# Designing an antibody Fv against an HPr domain-containing protein

The target is an HPr domain-containing protein from Erysipelotrichales, possibly just one domain of it.

Target sequence: MKEFTYTIKDPEGIHARPAGQVVAKAKEFECHTTLWADGNEYDLKKLLSVMGANVAKGDTVVIRTEGADEDKAEVALKKVFEDNL

Starting Fv: VH: QVQLVQSEAEVKKPGSSVKVSCKASGGTFSEYLISWVRQAPGQGLEWMGGIIPELGKANYAQKFQGRVTITADKSTSTAYMELSSLRSEDTAVYYCARPPDDLSPAYQTVLGYWGQGTLVTVSS VL: DIQMTQSPSSLSASVGDRVTITCRASQSISKSLNWYQQKPGKAPKLLIYAADKLQSGVPSRFSGSGSGTDFTLTISSLQPEDFATYYCQQDNSKTWTFGQGTKVEIK

In silico complex, binder last:
């Protein structure tokens, strides 16, 4: 299992555009990919799950990858967050 | 094949409200961002706001904040846009729109399917 | 809101001409820009999404380019059915905005 933390910089939080970018990237990997906010787990492969997390600017989330390609997924997801959130 | 069918044209007096409907058929509804866009005669397009029916929270363009209410009814696959305190400059064609099917989640914010438009005329 | 400015507001062209329309954003929107075509009395039609991706069913004479603040729609060889008004639209922010439109007319 791999994980990283990220503090959201986008002034509008995780809205439809960045949510879609994260979901699209997560779906490229076999492993289980999740976003954790306020003690709740959200599926990074499902747009409605990510949108429903209601993550705002300045919120800190934990991203977890667990499975065969977890190392590659962690690197790729970290880049997507840094580039778009 | 998804179709967005909007309610009939309306004539309204200044100060009143209008509620335009947008019914989806031939496809899914509740998981997509449904947008409302208007176009005054001879003018360009203005995005008014949108809603993801499953999530229930609408977002609005700043210009319309406080005058527009966007809602959805999942049971009838229908979105609604209500504009209050109508003025003559609100005379326009009002469109609903949603993303095309089968695009990557990264592109679910584009407006691929459009309703036929609803003309709202505001006159004394 | 992010302001979108199109240039030119209108142009006259002949069938076969290469047509270029530009769109400028008031701040960086990366590649979060879409192009629409609209004919009189009709709803807009999506042509290009994500700055440079051609929507299914759109002829290959249409292309888009750009990133950041400056974007271009190109029609490589104008056809009779291409006389219309073209709009850019940013979907980068939570609230979306259109350019004012570019009308392409017969010379």
């Amino acid at each position: 299992m791999k994980e990283f933390t990220y503090t959201i910089k986008d002034p509008e939080g995780i809205h439809a555009r960045p949510a879609g970018q994260v979901v699209a990237k997560a779906k490229e990997f076999e492993c289980h990919t999740t976003l954790w906010a306020d003690g709740n787990e959200y599926d990074l492969k499902k747009l409605l799950s990510v949108m429903g997390a209601n993550v705002a600017k300045g919120d800190t989330v934990v991203i977890r990858t667990e499975g065969a390609d977890e190392d590659k997924a962690e690197v790729a997801l970290k880049k997507v967050f840094e580039d778009n959130l | 094949q998804v179709q967005l069918v909007q309610s009939e044209a309306e004539v309204k007096k200044p100060g009143s409200s209008v509620k335009v409907s947008c019914k989806a058929s031939g496809g899914t509804f509740s998981e997509y961002l449904i947008s409302w866009v208007r176009q005054a005669p001879g003018q360009g397009l203005e995005w008014m706001g949108g809603i993801i029916p499953e999530l229930g929270k609408a977002n609005y363009a700043q210009k319309f904040q406080g005058r527009v209410t966007i809602t959805a009814d999942k049971s009838t696959s229908t979105a609604y846009m209500e504009l209050s305190s109508l003025r003559s400059e609100d005379t326009a064609v009002y469109y609903c729109a949603r993303p095309p099917d089968d695009l990557s989640p990264a592109y679910q914010t584009v407006l691929g399917y459009w309703g036929q438009g609803t003309l709202v005329t505001v006159s004394s | 809101d992010i302001q979108m400015t199109q240039s030119p507001s209108s142009l006259s062209a002949s069938v076969g001409d290469r047509v270029t329309i530009t769109c400028r954003a008031s701040q960086s929107i990366s590649k979060s820009l879409n192009w629409y075509q609209q004919k009189p009395g009709k709803a807009p039609k999506l042509l290009i999404y994500a700055a440079d991706k051609l929507q299914s069913g759109v002829p290959s004479r249409f292309s888009g380019s750009g990133s950041g603040t400056d974007f271009t729609l190109t029609i490589s060889s104008l056809q009779p059915e291409d006389f219309a008004t073209y709009y850019c639209q940013q979907d980068n922010s939570k609230t979306w905005t259109f350019g004012q439109g570019t009308k392409v007319e017969i010379k």

Numbering is sequential along each chain. Binder residues are marked VH or VL, and unmarked residues belong to the target. All structures and outcomes here are model predictions, not experimental measurements.

The site is largely helical, with A16, R17, G20, V23, A24 and K27 in one stretch, the hydrophobic L47, L48 and M51 in another, and E12 and H15 in a loop. At the start, CDR-H1 and CDR-H2 meet the L48/M51 patch, CDR-H3 spans the first stretch and L47, and CDR-L3 reaches E12, H15 and R17. Each trial mutates the incumbent, the best design so far, and its mutations are kept only if they improve on it.

Trial 1. What impact do VH L55S and VL T95S have on binding strength? Result: predicted strength decreases sharply. VH L55 rests against L48 and M51, while VL T95 only grazes E12. The variant cannot be placed reliably, so its contacts are unknown. A small, polar serine plausibly covers the hydrophobic patch poorly, though neither mutation is tested alone.

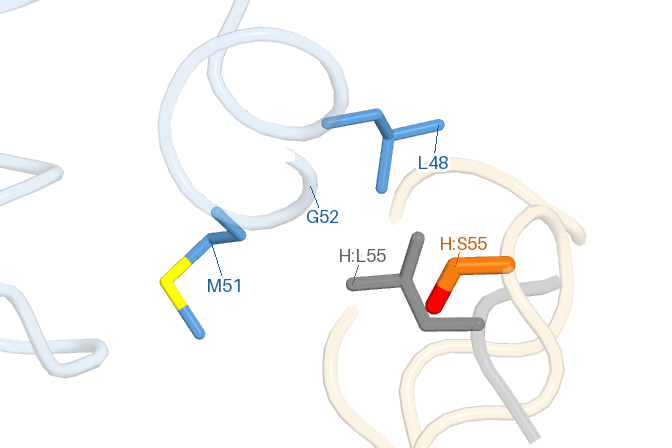
VH L55S near L48, M51 and G52, with the old side chain gray, the new one orange and target residues blue. Throughout, dashed lines are the polar contacts of just the one model drawn; the text counts only contacts that most of the models share.

Trial 2. In which direction does binding move with VH T109I and VL N92L? Result: steeply downward, in the prediction. VH T109 lies against A16 and R17, and VL N92 hydrogen-bonds to R17 through both backbone and side chain. No dependable pose emerges. Leucine cannot make that side-chain bond, and two aliphatic replacements may suit the charged arginine poorly.

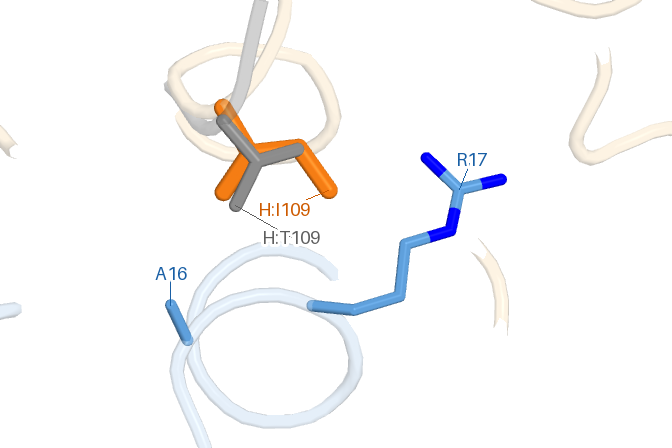
VH T109I beside A16 and R17.

Trial 3. Is the variant with VH L55F and VL S32D worse at binding than the incumbent? Result: yes, it is predicted to be far worse. VL S32 brushes R17, so aspartate might offer charge pairing, but the pose is too uncertain to tell. Phenylalanine may fit badly where VH L55 meets L48 and M51.

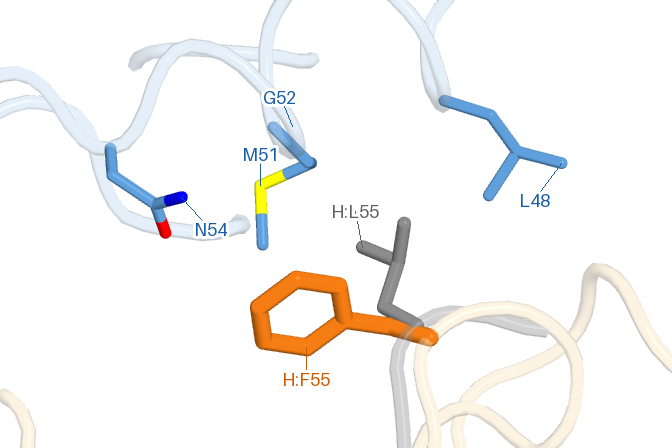
VH L55F, overlaid on the earlier design's pose, with L48, M51, G52 and N54.

Trial 4. If VH L55W is the only difference from the incumbent, does binding stay the same? Result: no, modelled binding falls greatly. The leucine's contacts with L48 and M51 give way to an uncertain pose. Since tryptophan is also hydrophobic, this lone mutation suggests that size and shape matter here too.

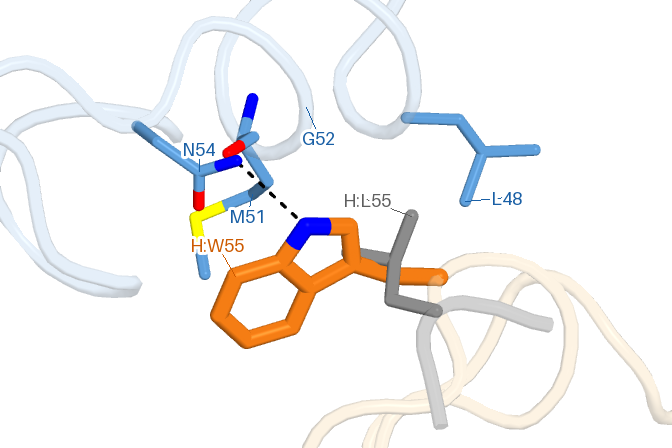
VH L55W with L48, M51, G52 and N54.

Trial 5. After VH E54I and VH P105H, does the binder attach better? Result: no, it is expected to attach much less well. VH E54 leans on L48, and VH P105 nestles against V23, A24 and K27. The variant has no trustworthy placement. Exchanging compact, rigid proline for a larger polar ring may disturb CDR-H3, but the isoleucine could also contribute.

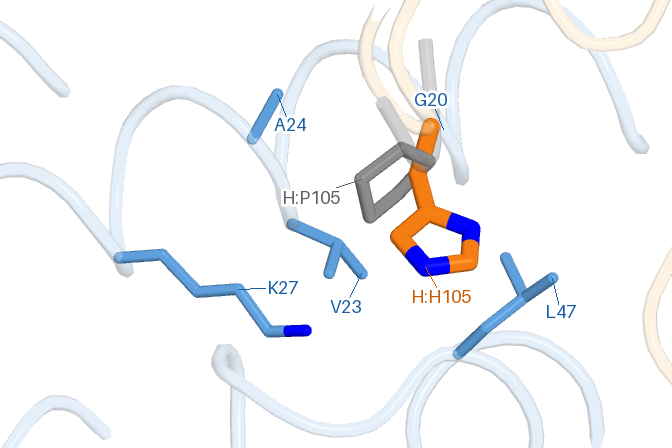
VH P105H among V23, A24, K27 and L47.

Trial 6. Are VH P105G and VH A106L deleterious to binding? Result: yes, they are predicted to be deleterious. VH G105 gives up the proline's packing and only skims L47. VH L106 takes over contact with V23 and A24 but lacks the alanine's backbone bond to G20. The new packing apparently cannot offset these losses, and glycine may loosen the loop.

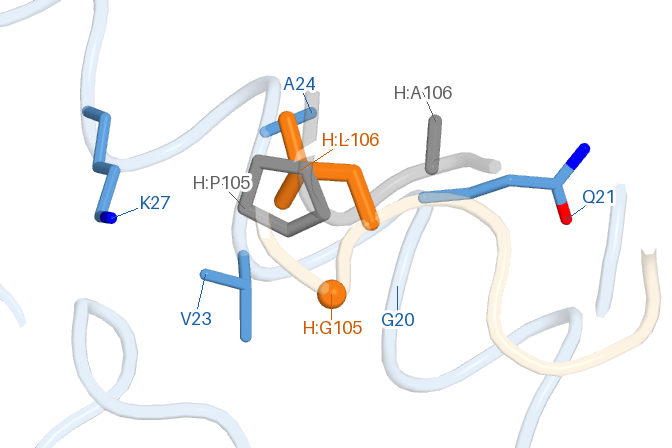
VH A106L and VH P105G near G20, V23, A24 and K27.

Trial 7. How does VH A58T affect binding strength? Result: computed strength increases, making this the incumbent. Neither residue contacts the target steadily. Nearby, however, VH L55 gains contact with G52, and VH K57 forms hydrogen bonds to N54 and the M51 backbone. The effect looks indirect: beta-branched threonine may help position CDR-H2.

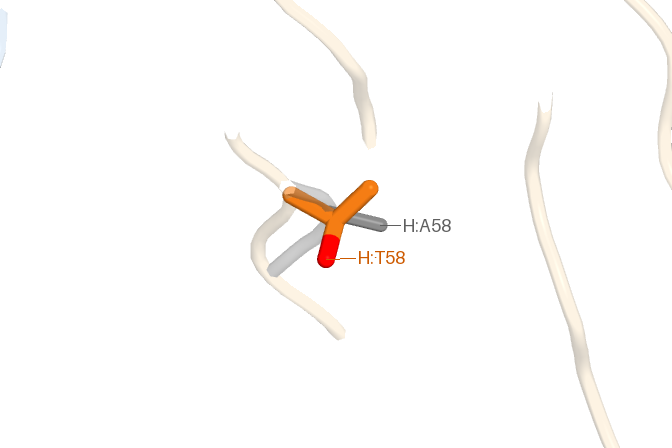
VH A58T, with no target residue close enough to draw.

Trial 8. Which way does binding go with VH S104Y and VL N92Y? Result: upward, as predicted binding improves, and both are kept. VH S104 hardly reaches A24, whereas VH Y104 settles against L47. VL Y92 retains the backbone bond to R17 and trades the side-chain bond for packing. VH P105 also gains L47, and the VH A106 backbone bonds to Q21. Aromatic rings suit both leucine and arginine's flat guanidinium group, so either tyrosine could help.

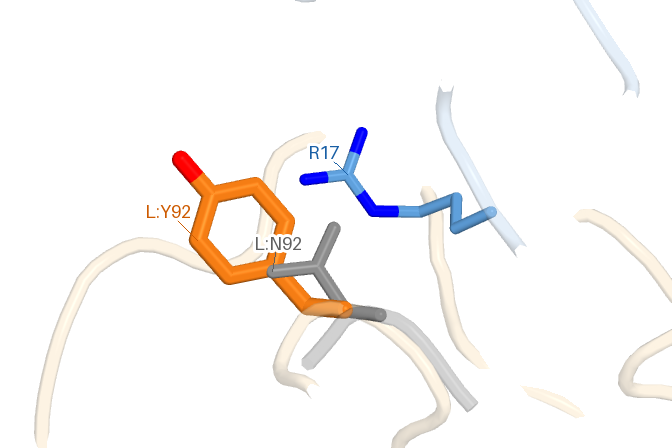
VL N92Y beside R17.

Trial 9. Do VH Y104W and VH A106P make a worse binder than the incumbent? Result: yes, far worse by prediction. VH W104 lies on A24 instead of L47. VH P106 presses against G20 and Q21, with a backbone bond to R17 replacing the one to Q21. The pose shifts, and despite some new contacts, VH E31, VH E54 and VH L55 all lose L48. Reshaping one loop seems to cost packing in the others.

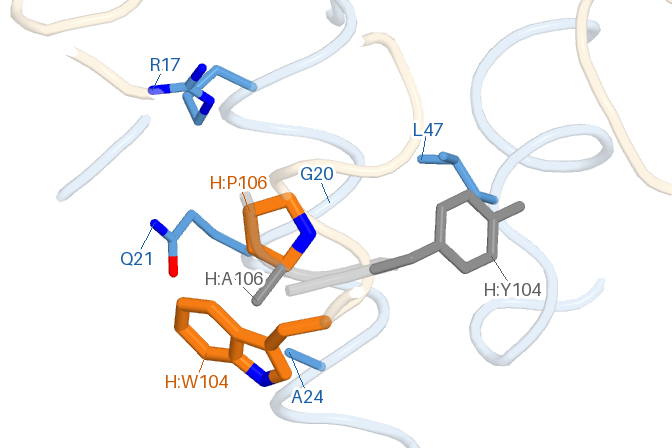
VH A106P and VH Y104W with R17, G20, Q21, A24 and L47.

Trial 10. With VH A106N and VL D91Y as the only changes, would binding remain the same? Result: no, it is expected to drop heavily. VH N106 touches A24 but loses the backbone bond to Q21. VL Y91 lies against R17, which the aspartate scarcely reaches, while VH T109 loses R17 and VH P105 loses V23. The new contacts may displace more useful ones.

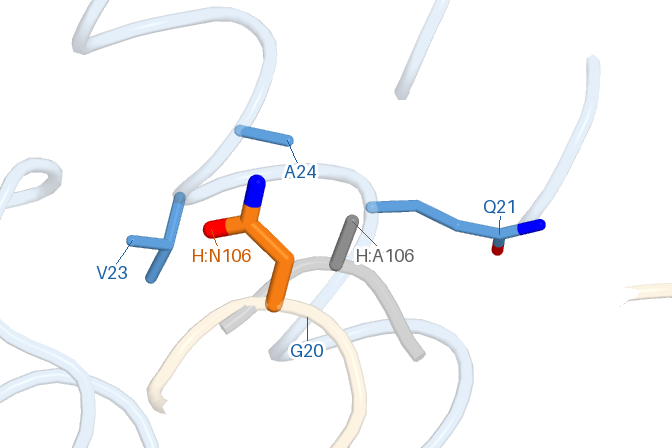
VH A106N near G20, Q21, V23 and A24.

Trial 11. Does the binder attach better after VL S93P and VL K94N? Result: no, modelled binding is about as before, and the incumbent stays. VL position 93 remains peripheral. VL N94 keeps the lysine's backbone bond to E12 and its packing against E12 and H15, suggesting that a positive charge is not essential there.

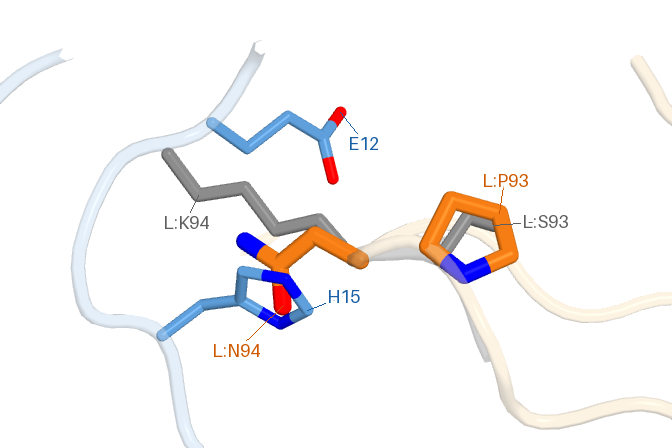
VL K94N and VL S93P beside E12 and H15.

Trial 12. Do VH E54N and VL K94R harm binding? Result: yes, the predicted harm is large. VH N54 still meets L48, and VL R94 keeps the lysine's contacts while adding a hydrogen bond to the E12 backbone. VH A106 loses its bond to Q21, but contacts at the mutated positions do not explain the decline.

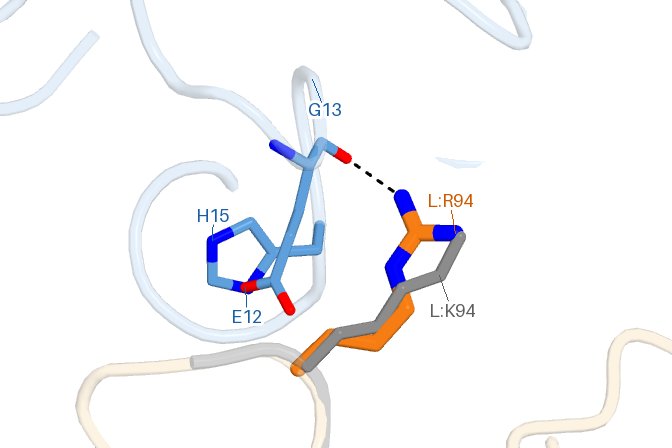
VL K94R with E12, G13 and H15.

Trial 13. What do VH A106R and VH Y107N do to binding strength? Result: computed strength is essentially unaffected, so neither is kept. VH R106 retains the backbone bond to Q21 and adds a side-chain bond to it, contact with A24 and a salt bridge to E28. VH position 107 still only grazes Q21, and VH T109 loses R17. That loss, or the cost of stripping water from charged groups, may cancel the gains.

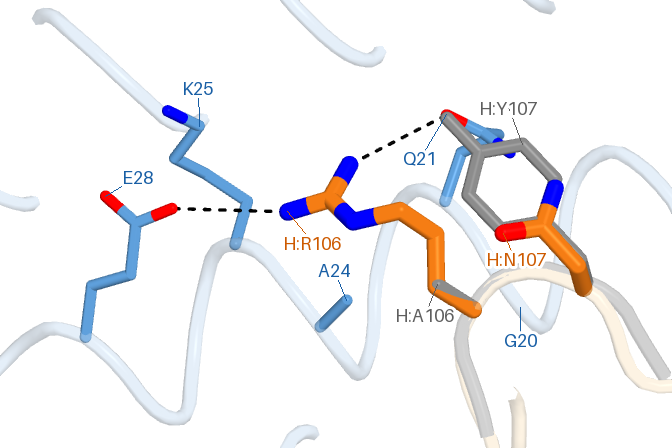
VH A106R and VH Y107N near Q21, A24 and E28.

Trial 14. In which direction do VH Y104S and VL Y92K take binding? Result: downward, with a large predicted deterioration. Restoring serine removes the ring from L47, which VH P105 also loses. The VH A106 backbone switches its bonding from Q21 to R17 and G20. VL K92 makes only faint contact with H15 and R17, perhaps because R17 repels it. Either mutation could be responsible.

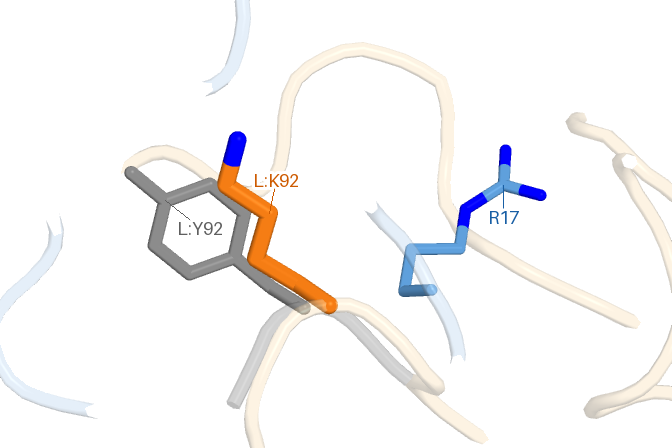
VL Y92K beside R17.

Trial 15. Is the variant with VH Q108N and VL S93T worse than the incumbent? Result: no, it is predicted to bind better and becomes the incumbent. Like the glutamine, VH N108 bonds to the A16 backbone and sits against A16 and L47. VL T93, like the serine, just brushes E12 and H15. A shorter amide might hold the same bond with less loss of freedom, but the unchanged contacts do not reveal which mutation helps.

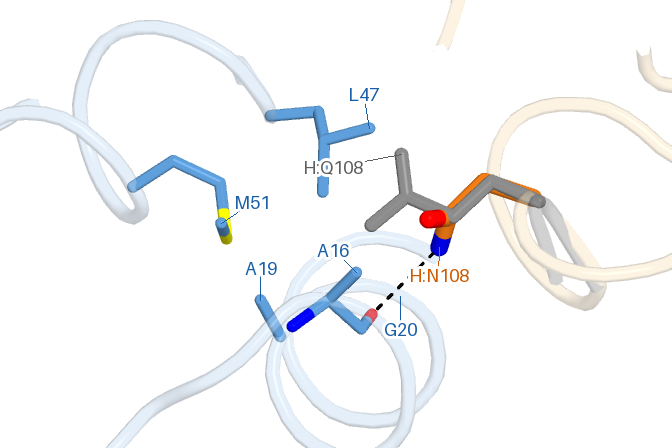
VH Q108N among A16, G20, L47 and M51.

Trial 16. If only VH L55V and VH P105G change, does binding hold steady? Result: no, modelled binding decreases greatly. VH L55 covers L48, M51 and G52, while the shorter valine hardly reaches L48. Glycine keeps only traces of the proline's contact with V23 and L47. VH N108 also loses A16, and VH T109 loses R17. Trimming both side chains probably loosens the fit across both helical stretches.

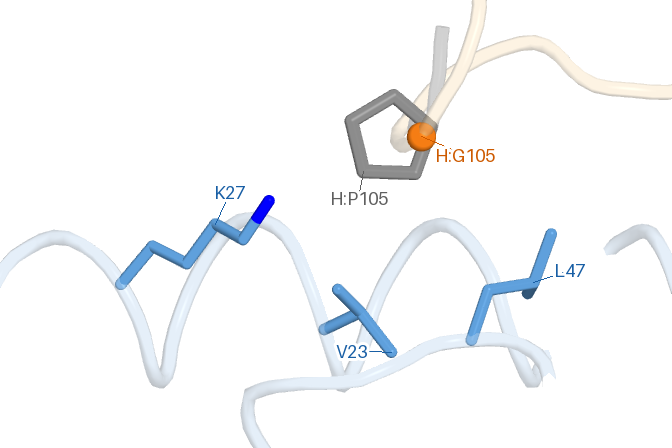
VH P105G near V23, K27 and L47.

Trial 17. Do VH P105Q and VH N108F let the binder attach better? Result: no, it is predicted to attach far less well. VH Q105 exchanges packing against V23 and L47 for contact with K27 and a bond to the L47 backbone. VH F108 spreads over A16, G20, L47 and M51 but cannot make the amide's bond to A16. VH A106 loses its Q21 bond and VH T109 loses R17, suggesting that the added bulk unsettles CDR-H3.

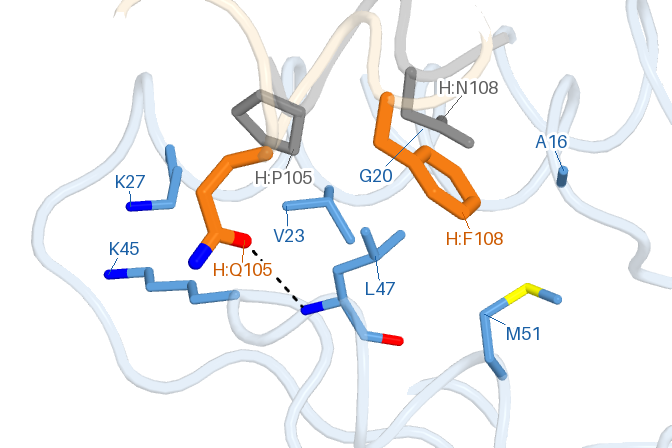
VH N108F and VH P105Q with A16, G20, V23, K27, L47 and M51.

The best design comes from trial 15 and carries VH A58T, VH S104Y, VH Q108N, VL N92Y and VL S93T. It is predicted to bind far better than the start, with a confidently modelled interface.

Final Fv: VH: QVQLVQSEAEVKKPGSSVKVSCKASGGTFSEYLISWVRQAPGQGLEWMGGIIPELGKTNYAQKFQGRVTITADKSTSTAYMELSSLRSEDTAVYYCARPPDDLYPAYNTVLGYWGQGTLVTVSS VL: DIQMTQSPSSLSASVGDRVTITCRASQSISKSLNWYQQKPGKAPKLLIYAADKLQSGVPSRFSGSGSGTDFTLTISSLQPEDFATYYCQQDYTKTWTFGQGTKVEIK

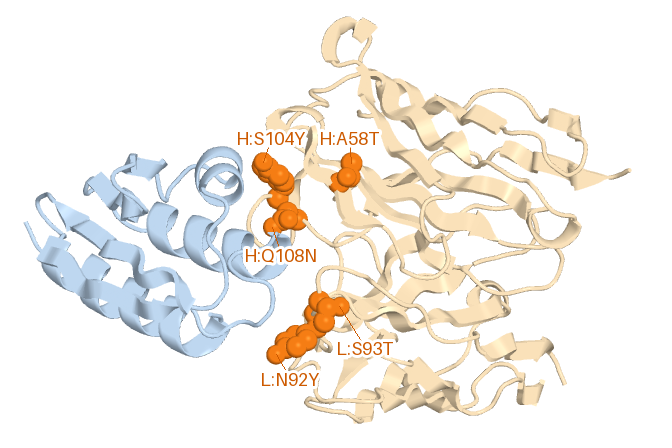
The final complex, with the target pale blue, the binder pale orange and side chains that differ from the start as orange spheres.

So what does this target want? Over L48, M51 and G52, the predictions favor leucine at VH 55, as every variant with a smaller or aromatic replacement fares far worse. VH E31 and VH E54 help cover L48, VH K57 donates hydrogen bonds to M51 and N54, and threonine at VH 58 appears to support the loop.

In CDR-H3, they favor tyrosine at VH 104 against L47, proline at VH 105 against V23 and L47, a backbone bond from VH 106 to Q21, a short amide at VH 108 for the A16 backbone, and threonine at VH 109 beside A16 and R17. In CDR-L3, they favor tyrosine at VL 92 against R17, and lysine or asparagine at VL 94 along E12 and H15.

Most of these preferences rest on paired mutations and are tentative. The predictions argue against replacing VH L55 or VH P105, placing lysine at VL 92 next to R17, and adding bulk that wins a new contact at the expense of established ones.